The target was a DUF3006 family protein from Clostridia: MIYTVKRIEEDLDFGCEERPKGMPVMAIVTLMDSSGEEIRIKAEDAMLYECNINEGDKVCLDANNKLEKVK

The starting design was a 77-residue minibinder: MREELRREFEAFERIVREFPLSEVEKARLARKFFREIYRLVQESERLRERFRERYREVQGSEDFEELKNALREVIFQ

In silico complex, binder last:
């Protein structure tokens, strides 16, 4: 299934504490499917840069629920 | 595009200066600003590569000045 990236935000859900040292910065990616429904997934922020995944891009989820940019 | 990037950076600096933000909150805003700029420079692979390299070096930092200086370096140099 192909999604459109609607929004990318920093994941700040650490409960009552700050992000532990050494833990990678995580992002919450909001994806919209063809029917207009939205899902949210977590991804490493740096991975999104490495794969050049930006708002408006078309992506899919692989068998492990990881984002892949559709070319 | 350079004028737009400069205006965005100046607005970011104003917000950080004028609001009582913790170092963690300032670092978070800096990382948000990295992403906004990254979207704006999508037409330049050279700038994108420079952003990725610099961001990889600093992305987990909670030192706002380190993040701000990395942003300035990528935007203006």
């Amino acid at each position: 299934m192909i999604y459109t990236v609607k929004r990318i935000e920093e994941d700040l859900d650490f409960g009552c504490e700050e992000r532990p040292k050494g833990m990678p910065v995580m992002a919450i990616v909001t994806l919209m499917d063809s029917s207009g429904e939205e899902i949210r997934i977590k991804a490493e922020d740096a991975m999104l840069y490495e794969c050049n995944i930006n708002e408006g891009d078309k992506v899919c989820l692989d068998a492990n629920n990881k984002l892949e940019k559709v070319k | 595009m350079r004028e737009e990037l400069r205006r965005e950076f100046e607005a970011f600096e104003r917000i950080v200066r004028e609001f009582p933000l913790s170092e963690v909150e300032k670092a978070r805003l800096a990382r948000k600003f990295f992403r906004e700029i990254y979207r704006l420079v999508q037409e330049s692979e050279r700038l994108r590569e420079r952003f990725r390299e610099r961001y990889r070096e600093v992305q987990g930092s909670e030192d706002f000045e380190e993040l701000k200086n990395a942003l300035r370096e990528v935007i203006f140099q």

The site centred on the target's Tyr49, with acidic Asp45 and Glu50 nearby, a polar stretch from Asn52 to Asp57 on one side, and Glu10, Leu12 and Arg19 on the other. The binder met it with helices 2 and 3 and the following loop. All structures and changes in binding were computed, not measured.

Each variant was compared with its parent, the best design so far. Below, residues belong to the binder unless assigned to the target.

## Variant 1: Gln42, Gly60

Arginine went in place of Gln42, which hydrogen-bonded to target Asn52 and Asn54, and glutamate in place of Gly60, which grazed target Arg19 and Val25. There was reason to expect stronger binding, and this variant became the parent. Arg42 formed a salt bridge with target Asp57, while Glu60 lay against target Pro24 and made backbone-mediated hydrogen bonds with target Arg19 and Val25. Either mutation may have secured an edge of the interface.

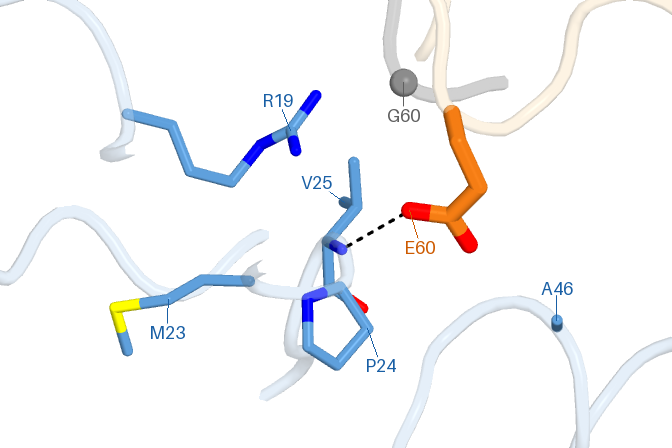
Glutamate (orange) in place of Gly60 (gray), with target Arg19, Pro24 and Val25 (blue). Each close-up shows one of several predicted models, with close polar atoms joined by dashes; only those that persist from model to model count as bonds in the text.

## Variant 2: Phe51, Glu62

Tyrosine stood in place of Phe51, which rested on target Tyr49, and tryptophan in place of Glu62, which paired with target Arg19. The complex was predicted to be far less stable. No reliable binding arrangement emerged, but a poorly accommodated hydroxyl or a bulky indole could have been responsible.

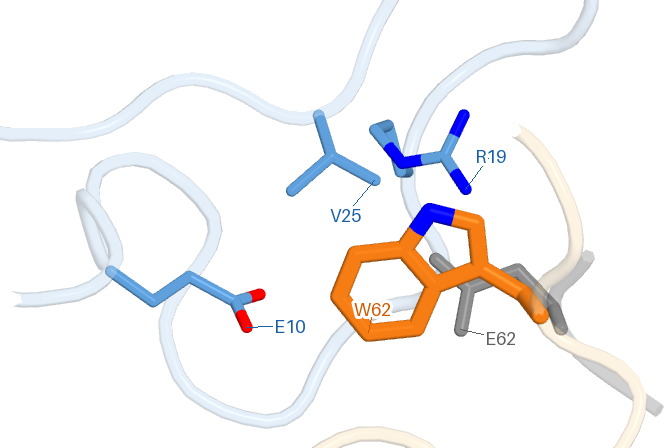
Tryptophan in place of Glu62, overlaid on the parent's pose near target Arg19.

## Variant 3: Arg35

Tryptophan went in place of Arg35, which formed a salt bridge with target Asp45 and lay against target Ile8 and Tyr49. The prediction was that this variant bound far worse. It could not be placed with confidence, suggesting that a rigid, neutral ring was a poor substitute for a long, charged chain.

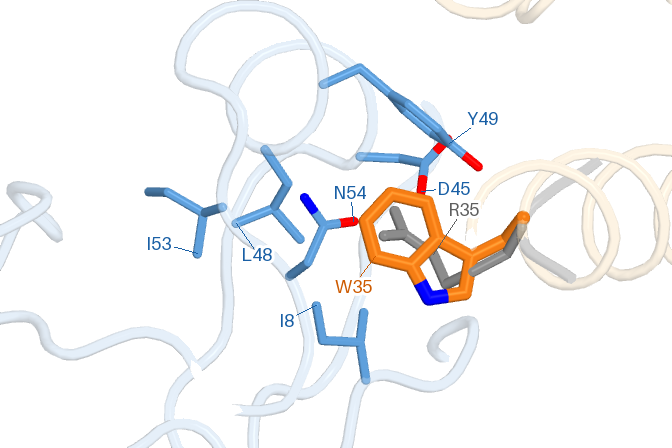
Tryptophan in place of Arg35, overlaid on the parent's pose near target Asp45 and Tyr49.

## Variant 4: Arg35, Arg52

Lysine in place of Arg35, the partner of target Asp45, came with tyrosine in place of Arg52, which contacted target Tyr49. Together they yielded a much looser predicted grip, without a dependable pose. Lysine kept the charge but may have lacked arginine's reach and hydrogen-bonding geometry, although the tyrosine could equally have been at fault.

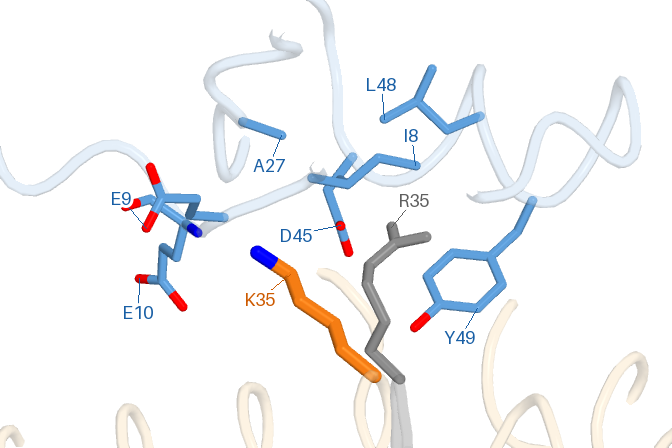
Lysine in place of Arg35, overlaid on the parent's pose near target Ile8 and Asp45.

## Variant 5: Arg28, Arg56

Phenylalanine stood in place of Arg28, and glutamate in place of Arg56. These arginines had paired with target Glu10 and Glu50, respectively. Much weaker binding was to be expected. The pose was uncertain, perhaps because two positive charges had been removed opposite an acidic surface.

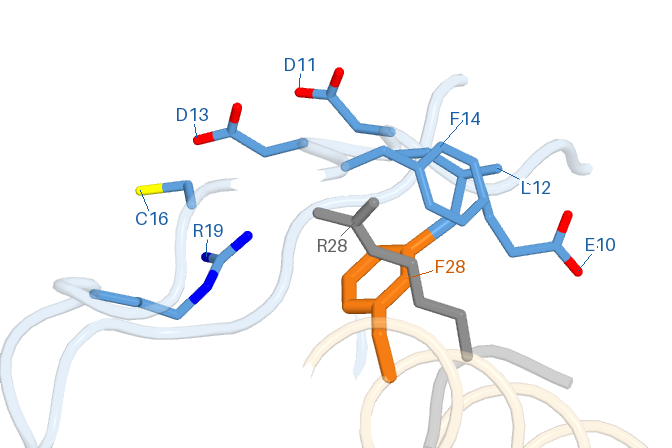
Phenylalanine in place of Arg28, with target Glu10 and Leu12.

## Variant 6: Arg31, Phe34

Lysine went in place of Arg31, another partner of target Glu10, and valine in place of Phe34, which only brushed target Tyr49. With both, the modelled complex was far less stable and had no trustworthy geometry. Lysine may have fallen short of the acid, or beta-branched valine may have unsettled the helix.

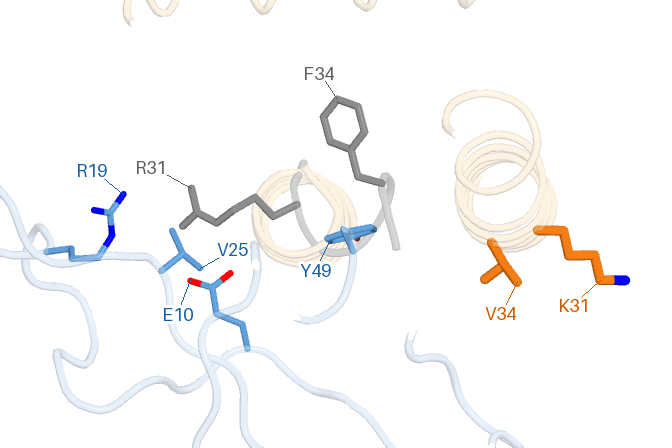
Lysine in place of Arg31 and valine in place of Phe34, overlaid on the parent's pose near target Glu10 and Tyr49.

## Variant 7: Arg39, Glu60

Glutamate stood in place of Arg39, which skimmed target Glu55, and leucine in place of Glu60, which contacted target Arg19, Pro24 and Val25. This variant was computed to bind far worse. Its contacts were unresolved, but repulsion between Glu39 and target Glu55 was one plausible cause.

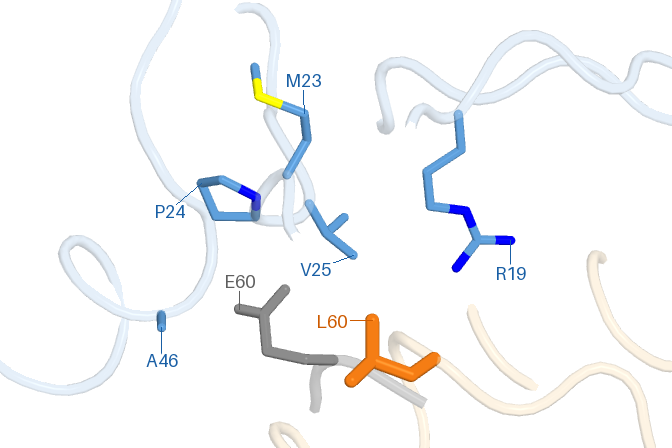
Leucine in place of Glu60, with target Arg19, Pro24 and Val25.

## Variant 8: Arg35, Tyr55

Isoleucine went in place of Arg35, and asparagine in place of Tyr55. Both old residues had engaged target Asp45 and Tyr49. The resulting binder was predicted to grip far less firmly. It found no convincing position, probably because the shorter side chains could not reproduce those central contacts.

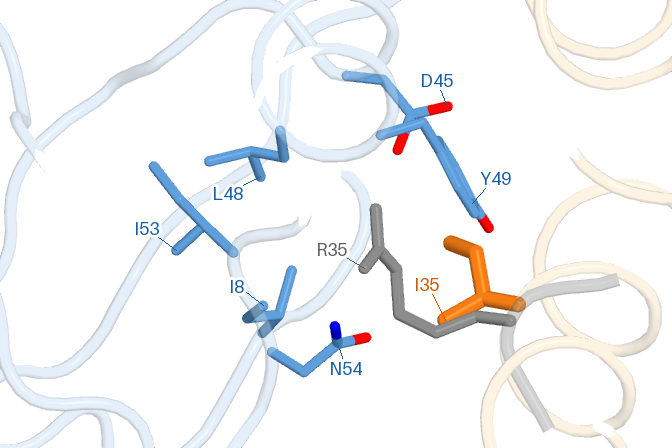
Isoleucine in place of Arg35, overlaid on the parent's pose near target Asp45 and Tyr49.

## Variant 9: Tyr38, Glu62

Phenylalanine stood in place of Tyr38, which touched target Tyr49 and hydrogen-bonded to target Asn52, and asparagine in place of Glu62, the partner of target Arg19. Binding was expected to be neither stronger nor weaker, so the parent stayed. Phe38 still lay on target Tyr49, Asn62 met target Glu18, and Arg42 gained hydrogen bonds to target Asn52, possibly offsetting the lost polar contacts.

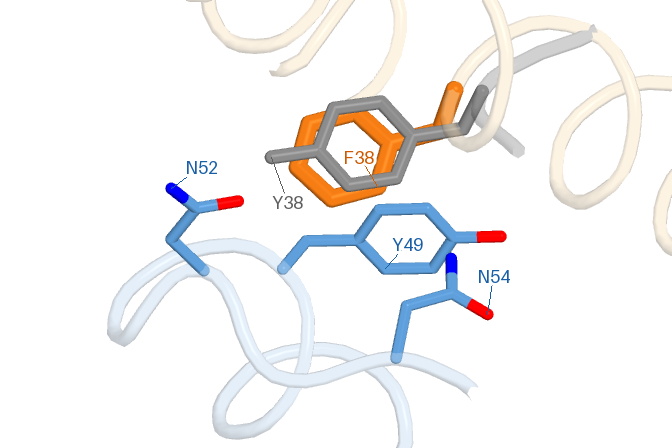
Phenylalanine in place of Tyr38, with target Tyr49 and Asn52.

## Variant 10: Val24, Arg28

Leucine went in place of Val24, which touched target Glu17 and Glu18, and histidine in place of Arg28, which engaged target Glu10, Leu12 and Gly15. The predicted complex was about as stable as before, and neither mutation was kept. Leu24 reached target Phe14, while His28 hydrogen-bonded to target Glu10, perhaps standing in for the salt bridge.

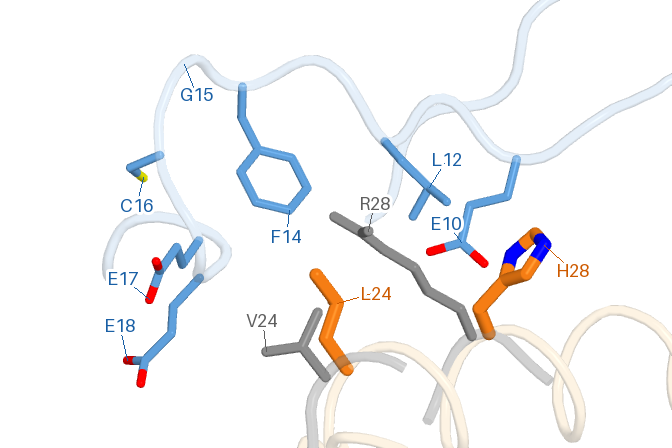
Leucine in place of Val24 and histidine in place of Arg28, with target Glu10 and Phe14.

## Variant 11: Arg56

Aspartate stood in place of Arg56, the salt-bridge partner of target Glu50. In the prediction, this variant bound far worse and lacked a clear pose. Reversing the charge probably turned attraction into repulsion, which could also account for variant 5.

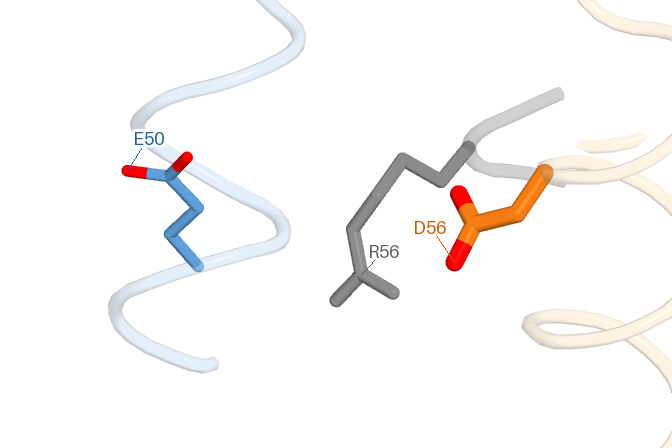
Aspartate in place of Arg56, with target Glu50.

## Variant 12: Arg28

Leucine went in place of Arg28, which contacted target Glu10, Leu12 and Gly15. This yielded a much weaker computed grip, with no reliable placement. A purely hydrocarbon side chain could not make arginine's polar contacts, and apparently nothing here compensated.

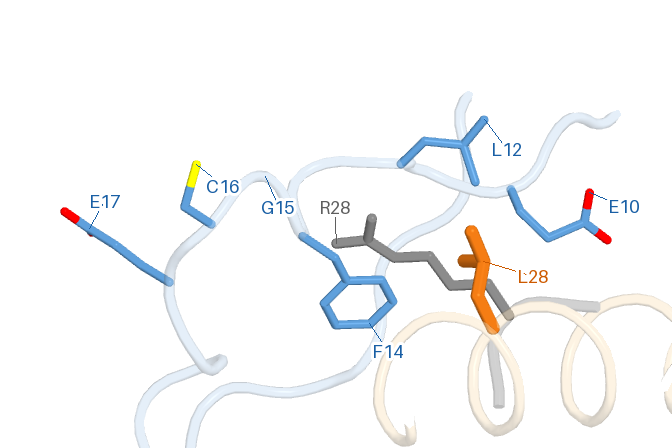
Leucine in place of Arg28, with target Glu10, Leu12 and Gly15.

## Variant 13: Arg39, Arg52

Lysine stood in place of Arg39, which grazed target Glu55, and leucine in place of Arg52, which lay on target Tyr49 and hydrogen-bonded to its backbone. There were grounds to expect stronger binding, and both mutations were carried forward. Lys39 formed a salt bridge with target Glu55, Leu52 stayed against target Tyr49, and Tyr38 regained a hydrogen bond to that residue's backbone. Better charge pairing, nonpolar packing or both may have helped.

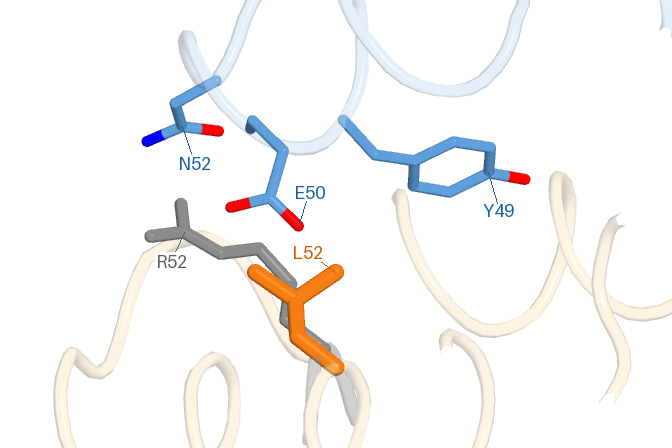
Leucine in place of Arg52, with target Tyr49, Glu50 and Asn52.

## Variant 14: Phe33

Threonine went in place of Phe33, which had no lasting contact with the target. With this mutation the complex was predicted to be more stable, and the variant became the parent. Thr33 made no steady contact either, so the interface did not explain the gain.

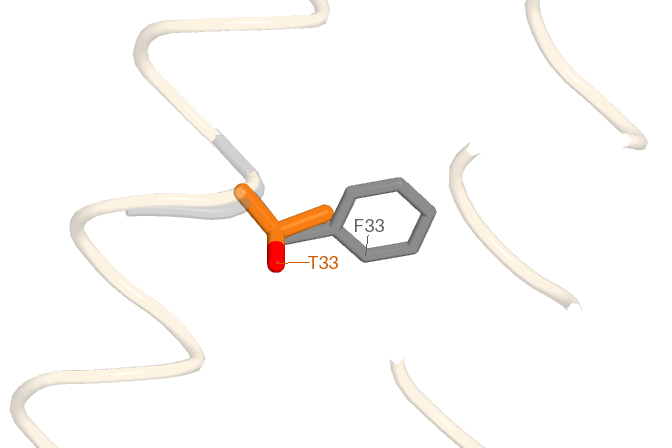
Threonine in place of Phe33, with no target residue near enough to draw.

## Variant 15: Tyr38, Tyr55

Serine stood in place of Tyr38, and methionine in place of Tyr55. Both rings had rested on target Tyr49, with hydrogen bonds to target Asn52 and Asp45, respectively. This variant was predicted to bind far worse. The replacements still touched target Tyr49, and Ser38 bonded to target Asn54, but the original hydrogen bonds vanished, as did the bridge from Arg31 to target Glu10. At least one tyrosine probably helped seat the binder.

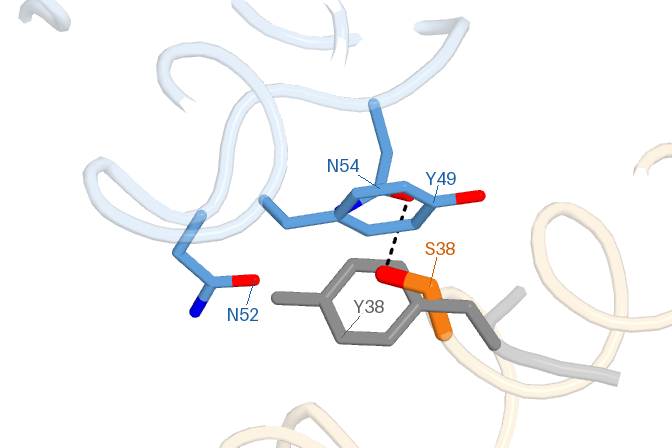
Serine in place of Tyr38, with target Tyr49, Asn52 and Asn54.

## Variant 16: Gln59

Arginine went in place of Gln59, a loop residue against target Ala46. The modelled grip was about as firm as the parent's, and the mutation was dropped. Arg59 added a salt bridge with target Glu50, perhaps redundant because Arg56 already paired with that acid.

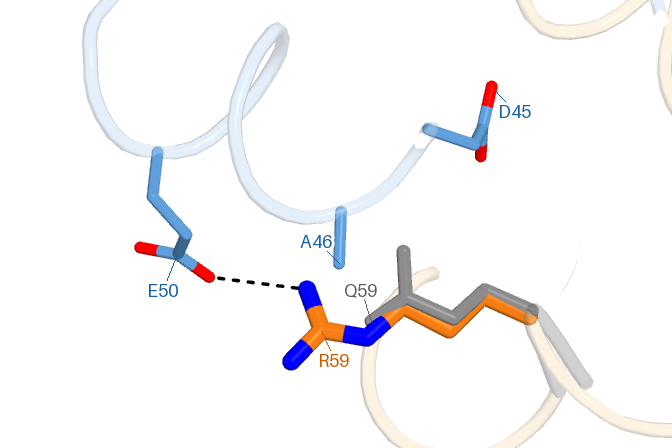
Arginine in place of Gln59, with target Ala46 and Glu50.

## Variant 17: Ser44, Glu60

Aspartate stood in place of both Ser44, which made no consistent target contact, and Glu60, which met target Arg19 and Pro24. Expected binding was essentially unchanged, and the parent stayed. Asp60 kept those contacts and bonded to the backbone of target Val25, suggesting that either acid fitted there.

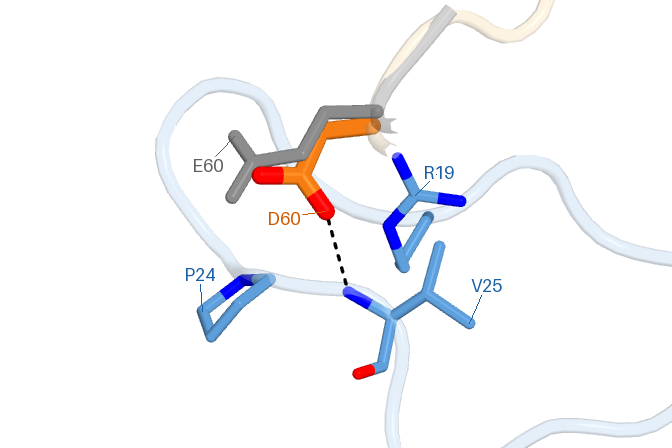
Aspartate in place of Glu60, with target Arg19, Pro24 and Val25.

## Variant 18: Val24, Arg28

Histidine went in place of Val24, beside target Glu17 and Glu18, and isoleucine in place of Arg28, the partner of target Glu10. The computed complex was about as stable as before, and neither mutation was retained. Ile28 lay against target Glu10 and Leu12, while His24 hydrogen-bonded to the backbone of target Glu17. That bond, isoleucine's shape or the improved parent might explain the contrast with variant 12.

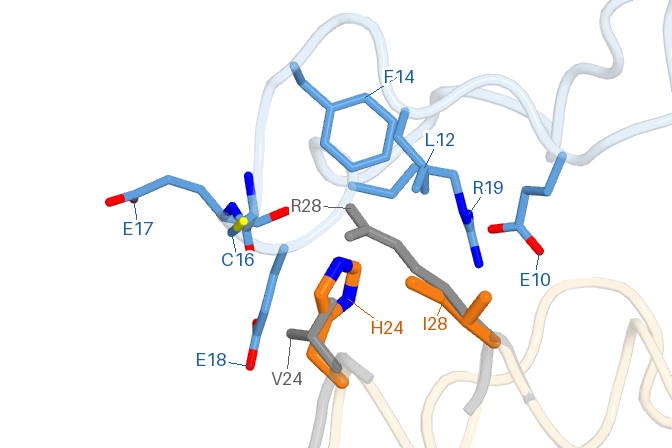
Histidine in place of Val24 and isoleucine in place of Arg28, with target Glu10, Leu12 and Glu17.

## What the predictions favored

The best design was variant 14, predicted to bind far better than the start: MREELRREFEAFERIVREFPLSEVEKARLARKTFREIYKLVRESERLRERFLERYREVQESEDFEELKNALREVIFQ

It carried the new residues Thr33, Lys39, Arg42, Leu52 and Glu60.

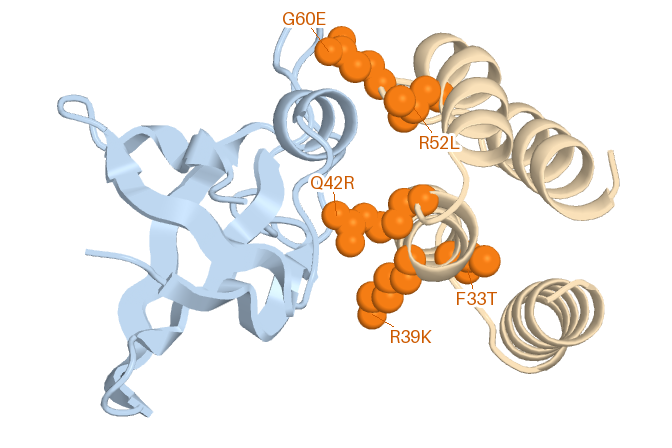
The final complex, with the target pale blue, the binder pale orange and the mutated side chains as orange spheres.

The predictions favored surrounding target Tyr49 with aromatic rings at binder positions 38, 51 and 55 and leucine at 52, while Arg35 and Tyr55 engaged target Asp45. Around this centre, positive side chains met the target's acids: Arg28 and Arg31 at target Glu10, Lys39 at target Glu55, Arg42 at target Asp57, and Arg56 at target Glu50. Either acid suited position 60. Only Thr33 improved predicted binding on its own, for unexplained reasons; the other gains came in pairs.

The predictions argued against replacing Arg35, placing an acid at 56 or possibly 39, and removing the rings at 38 and 55 together. Position 28 depended on context: leucine alone fared badly, whereas histidine and isoleucine were tolerated alongside mutations at 24.